# Reading minibinder mutations against an OmpR/PhoB-type domain

The target is an OmpR/PhoB-type domain-containing protein from Mycobacteriaceae, possibly just one domain of it.

Target sequence: MDRVYTSYMGIAVYAAGHRIEIEEDRVLVDGIVRPVSPAGLAALRVLAHRPGNVVDRETLLRALPGRGNNMHAVESAVLRLRAALGDSQIVATVIKRGYRLAVDREQGVA

Starting design, a 75-residue minibinder: MTEIEEIALEASEQLYEEQKAKRAKGDYTYPSNGEAILKYFKDNGLDTNDYSDEELEKVFAAFGEYIKELLKQLQ

Folding the sequences together gives this model.
């Protein structure tokens, strides 16, 4: 029950050695607010819905605001998200499949 | 000609040189295009926030074309 009773308004995930807190309108990495754009937040929420599972590009594309027609919209959004999070390893590319959070072996995520 | 095309070319050349060095050691691991582009930004002090979504998308497109041709040479 500990993760349910934390005093945050969102989801906490452990990935690439970081604690990532996804709140309604902001993201914290190791307790520090990161400058994640609205598109980045949308992508991150989809990735965090099933942490560690691969999310394909089409699913991510549908989650992005106003960008459904561009062949590289997901790649650019993920590039920007990785930069904003401060560690490019938090979001892993699964070549030819999509993207996933690089979850640690934490037991509270599933 | 454009800054975007120059970024894409330089990032692809950086990845090419890194891959060439790795293959000389028998290491055939290969990063995603996004990982390579981000590394180039970091190594050169570039900030993704200084570029529009459209500009970043063009970097990805041009990078893909450049790296495809360069990697044929690693054969």

The site centres on the target's helical residues A73, E75, S76, L79, R80, R82 and A83, which mix nonpolar surface with charged and polar groups. Strand residue T93 and loop residues N70, H72 and I95 complete it.

All structures and binding outcomes here are computed predictions, not measurements. Each variant mutates the running best binder, initially the starting design.

## Y51Q + A61H

Binder loop residue Y51 makes a backbone hydrogen bond to target R80, while A61 in helix 3 grazes target H72. How do glutamine and histidine compare?

Result: Predicted affinity falls. The model cannot place the variant confidently, and neither mutation can be singled out.

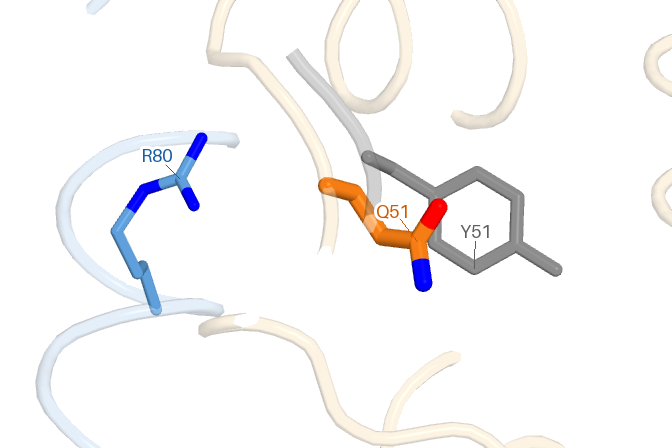
Y51Q overlaid on the earlier complex near target R80, with the old side chain gray, the new one orange and the target's residues blue. Dashes in these pictures mark polar contacts in a single prediction; the discussion ignores those that don't recur across predictions.

## D53A

In binder helix 3, D53 forms a salt bridge with target R80. What happens when alanine replaces it?

Result: The variant ranks lower, and its position on the target is uncertain. Alanine cannot pair with arginine's positive charge, so the missing salt bridge is the likely cause.

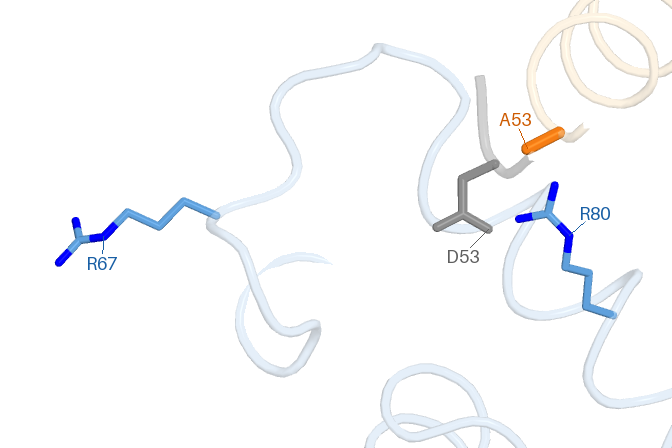
D53A with target R67 and R80.

## E57R + F60H

Further along helix 3, E57 hydrogen-bonds to target N70 and lies against N70, H72 and A73. Binder F60 covers target H72, E75, S76 and L79. Do arginine and histidine suit these places?

Result: This is a predicted loss, with no reliable bound structure. The charge reversal, the more polar ring or both could be responsible.

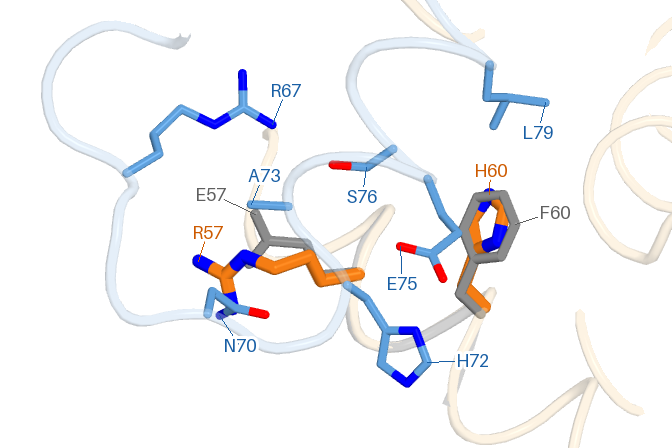
E57R + F60H overlaid near target R67, N70, H72, A73, E75, S76 and L79.

## E57Q + A62L

Binder E57 meets target N70, H72 and A73, whereas A62, also in helix 3, has no lasting target contact. What do a neutral amide and a leucine bring?

Result: Predicted affinity rises, and this becomes the running best. Q57 keeps the same contacts, including the hydrogen bond to target N70, and L62 stays off the interface. The contacts do not explain the gain.

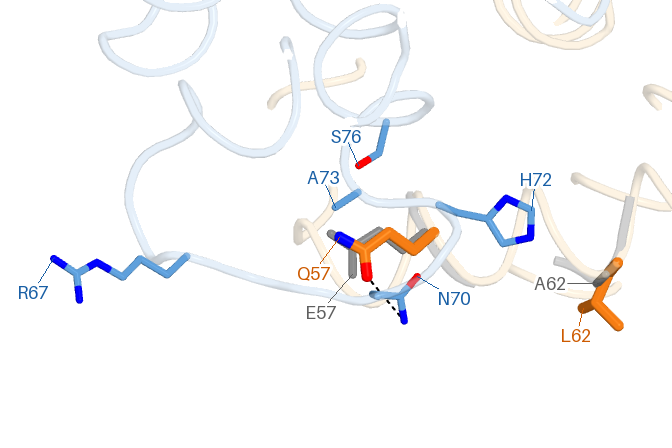
E57Q + A62L with target R67, N70, H72, A73 and S76.

## S52R + D53N

Binder loop residue S52 brushes target R80, the salt-bridge partner of D53. How do arginine and asparagine fare here?

Result: The variant ranks far lower and has no dependable placement. Removing a negative charge while adding a positive one probably makes this patch a poor match for target R80.

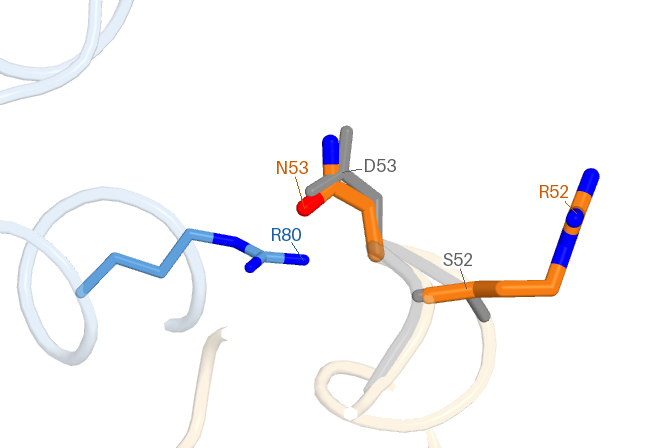
S52R + D53N overlaid beside target R80.

## F60Y

The binder's F60 ring rests on target H72, E75, S76 and L79. Tyrosine adds only a hydroxyl group. Does that matter?

Result: Predicted affinity falls sharply, and the bound arrangement is unclear. The hydroxyl may crowd the site or be buried without a hydrogen-bond partner.

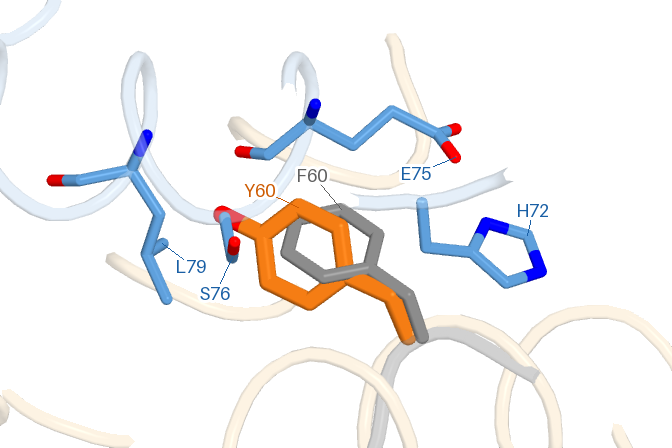
F60Y overlaid against target H72, E75, S76 and L79.

## S32N

In a binder loop, S32 sits against target T93 and hydrogen-bonds to it. What follows from using asparagine, another polar residue?

Result: By the model, the variant is much less likely to bind. No trustworthy complex emerges, but serine's short reach may suit T93 in a way that a longer amide does not.

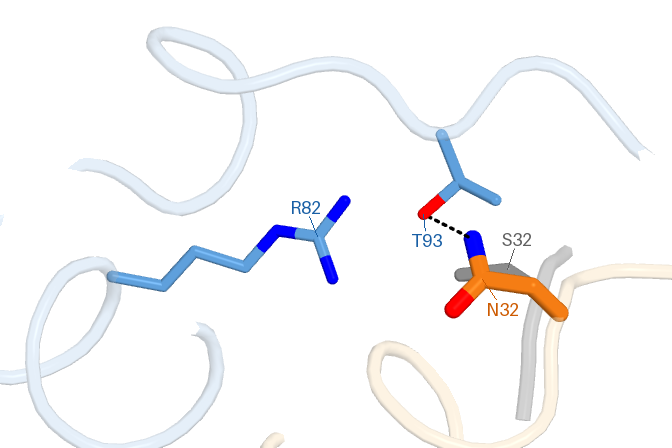
S32N with target R82 and T93.

## L38G

In binder helix 2, L38 nestles against target L79, R82, A83 and S88. What is the effect of removing its side chain?

Result: A predicted gain follows, and G38 joins the running best. Glycine only grazes target L79, so the contacts alone do not explain it. Perhaps the smaller residue lets its neighbours settle more comfortably against the target.

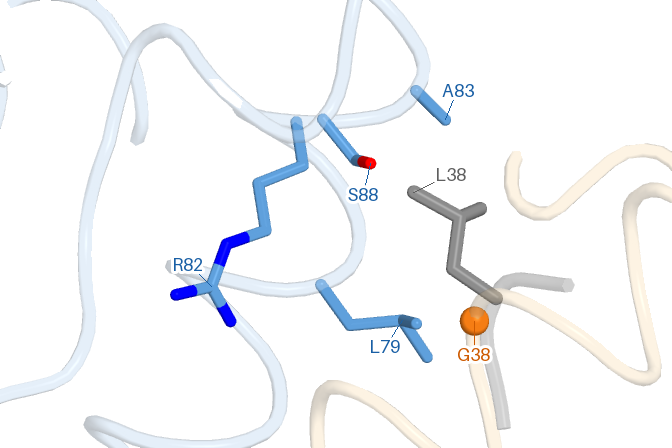
L38G with target L79, R82, A83 and S88.

## I37Y + D53L

Binder I37, in helix 2, makes nonpolar contact with target L79, and D53 pairs with target R80. Where do tyrosine and leucine leave the design?

Result: It ranks far lower, with no clear binding geometry. Leucine cannot form the salt bridge, echoing D53A, and tyrosine may also be too bulky beside target L79.

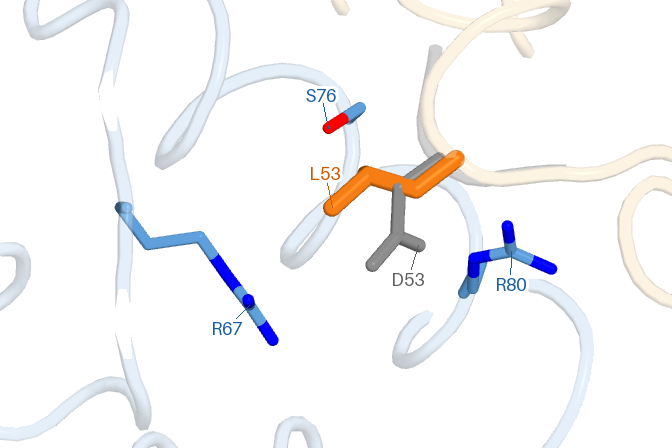
D53L overlaid near target R67, S76 and R80.

## I37F + Y51W

Binder I37 leans on target L79, and Y51 has its backbone hydrogen bond to target R80. How does the interface respond to larger, aromatic side chains at both?

Result: The predicted loss is large, and the model settles on no convincing complex. Crowding at position 37 would fit the tyrosine variant too, but neither variant isolates it.

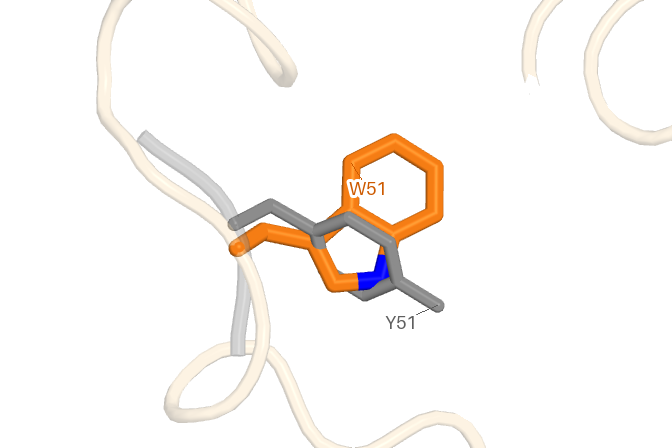
Y51W overlaid on the earlier complex, with no target residue close enough to draw.

## E35R + S52A

In the running best, E35 of helix 2 forms a salt bridge with target R82, while S52 skims target R80. What do arginine and alanine do in their places?

Result: Predicted affinity falls steeply, leaving the new contacts uncertain. Repulsion between binder R35 and target R82 is plausible, though S52A may contribute.

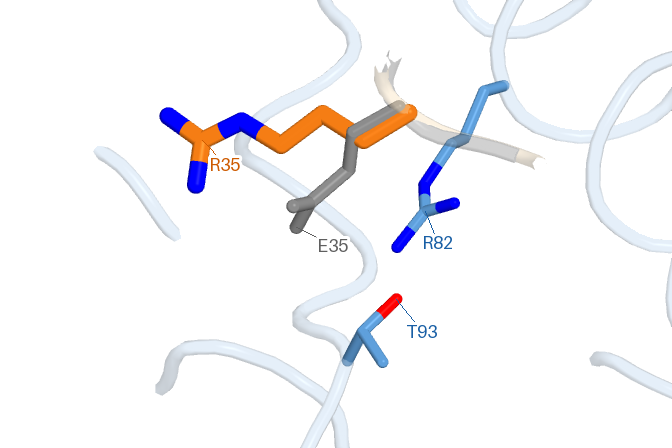
E35R overlaid near target R82 and T93.

## F60D

Binder F60 spans target H72, E75, S76 and L79, several of which are polar. How does a small, charged aspartate compare?

Result: The variant ranks much lower and cannot be positioned reliably. Aspartate probably forfeits the ring's broad packing while bringing a like charge near target E75.

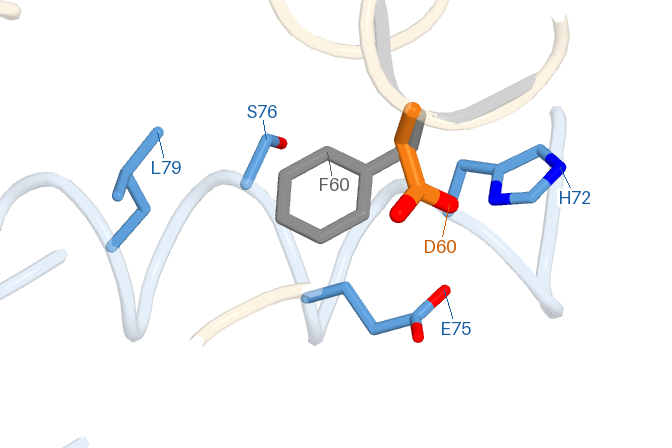
F60D overlaid against target H72, E75, S76 and L79.

## S32Q + Q57M

Binder S32 hydrogen-bonds to target T93, and Q57 now simply rests against target H72 and A73. What changes with glutamine and methionine?

Result: There is a large predicted loss. Q32 touches target T93 and I95 but lacks the hydrogen bond, while M57 touches target N70, H72 and A73. Together with S32N, this suggests that serine's bond matters more than added packing, although M57 could share the cost.

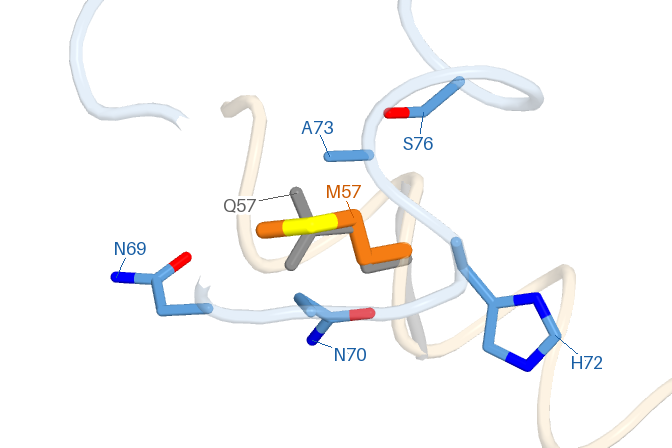
Q57M with target N69, N70, H72, A73 and S76.

## D53Q + L56E

Binder D53 pairs with target R80, and L56, a helical turn away, lies against target L79 and R80. What if the negative charge moves from position 53 to 56?

Result: The model finds binding much less likely and gives no firm placement. Glutamate probably fails to replace the original salt bridge and is a poor neighbour for nonpolar target L79.

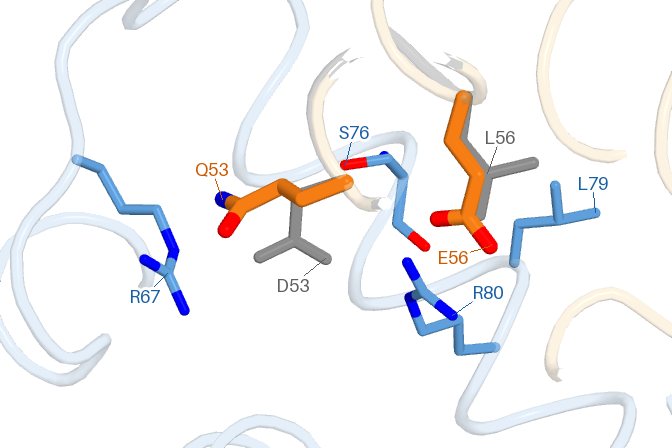
D53Q + L56E overlaid near target R67, S76, L79 and R80.

## Y30R + Q57E

Binder loop residue Y30 has no persistent target contact, and Q57 touches target H72 and A73. How does arginine at 30 combine with a return to glutamate at 57?

Result: The variant ranks higher and becomes the running best. R30 makes no steady contact, and E57 keeps glutamine's partners, so the contacts leave the gain unexplained. Both directions of the swap at 57 have accompanied gains, each alongside another mutation, so neither residue is shown to be preferable.

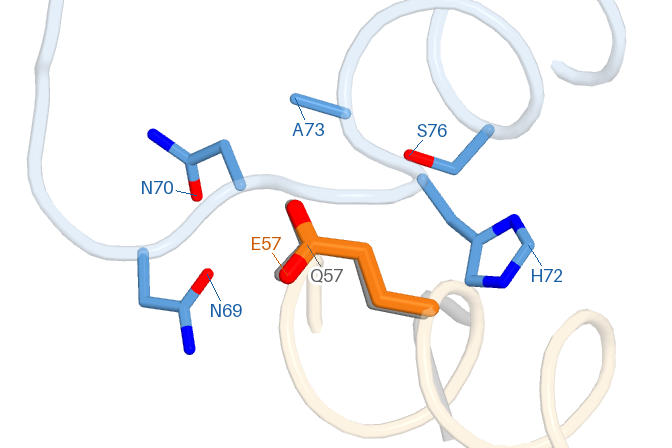
Q57E with target N69, N70, H72, A73 and S76.

## E35Q + L56K

Binder E35 now only brushes target R82 and T93, while L56 still lies against target L79 and R80. Are glutamine and lysine a match for these surroundings?

Result: Predicted affinity falls a long way, with no well-defined complex. Lysine may disturb nonpolar packing and repel target R80, though its effect cannot be separated from that of E35Q.

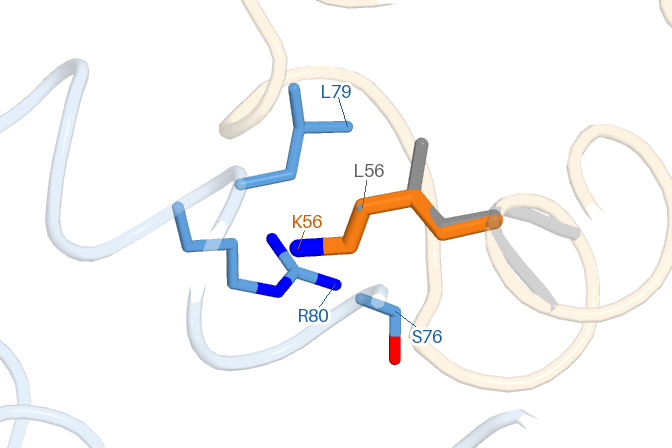
L56K overlaid near target S76, L79 and R80.

## F60L

Binder F60 contacts target H72, E75, S76 and L79. How does leucine, also nonpolar but without a ring, perform?

Result: It brings a large predicted loss. L60 still meets target H72, E75 and S76 but not L79, and binder T48 loses its contact with L79 as well. Phenylalanine's size and flat shape seem to matter beyond its nonpolar character.

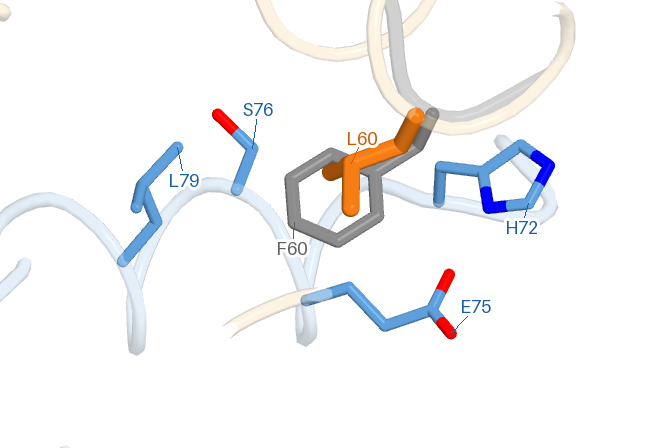
F60L with target H72, E75, S76 and L79.

## Q19M + L70K

Neither Q19 in binder helix 1 nor L70 in binder helix 3 touches the target consistently. Do methionine and lysine shift the prediction?

Result: Predicted affinity is about the same, and the running best stays. The new residues also lack steady target contacts, which probably explains why.

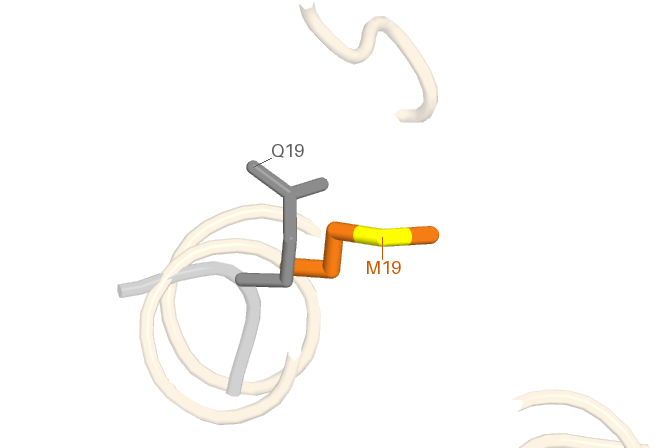
Q19M, with no target residue close enough to draw.

## T48K + S52Y

Binder loop residue T48 sits against target L79 and makes a backbone hydrogen bond to target R80, which S52 lightly touches. What comes of placing lysine and tyrosine here?

Result: The variant ranks far lower, and its bound structure is unresolved. Positive charge near target R80 or extra bulk in the loop could account for this.

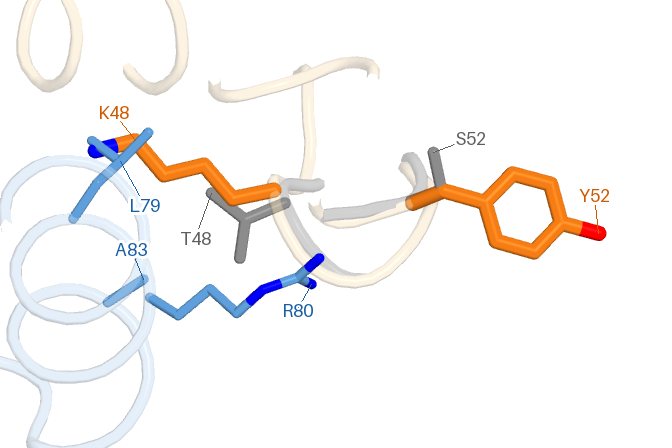
T48K + S52Y overlaid near target L79, R80 and A83.

## The overall best and what the target favors

The best design is the Y30R + Q57E variant, which ranks far higher than the start and has a confidently predicted interface. It carries Y30R + L38G + A62L, with position 57 back at its original glutamate.

Final sequence: MTEIEEIALEASEQLYEEQKAKRAKGDYTRPSNGEAIGKYFKDNGLDTNDYSDEELEKVFALFGEYIKELLKQLQ

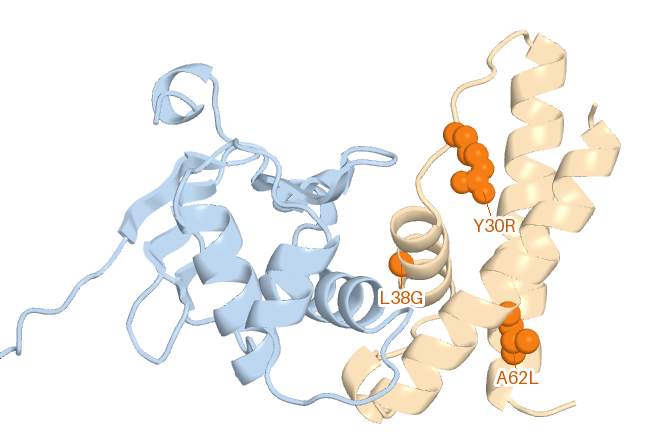
The final complex, with the target pale blue, the binder pale orange and side chains that differ from the start as orange spheres.

The predictions favor a binder that surrounds target L79 with I37, T48, L56 and F60. Phenylalanine is preferred at 60 over tyrosine, leucine and aspartate. Moderately sized nonpolar side chains appear to suit 37 and 56, although that evidence comes from paired mutations. At 38, glycine is favored over leucine despite touching less of the target.

Around this patch, the model favors aspartate at binder position 53 for the salt bridge to target R80, and serine at 32 for the hydrogen bond to target T93. Binder T48 and Y51 add backbone hydrogen bonds to target R80, and either glutamate or glutamine at 57 fits against target H72 and A73. The predictions argue against positive charge near target R80 or R82, charged residues at 56, aromatic bulk at 37 and longer amides at 32.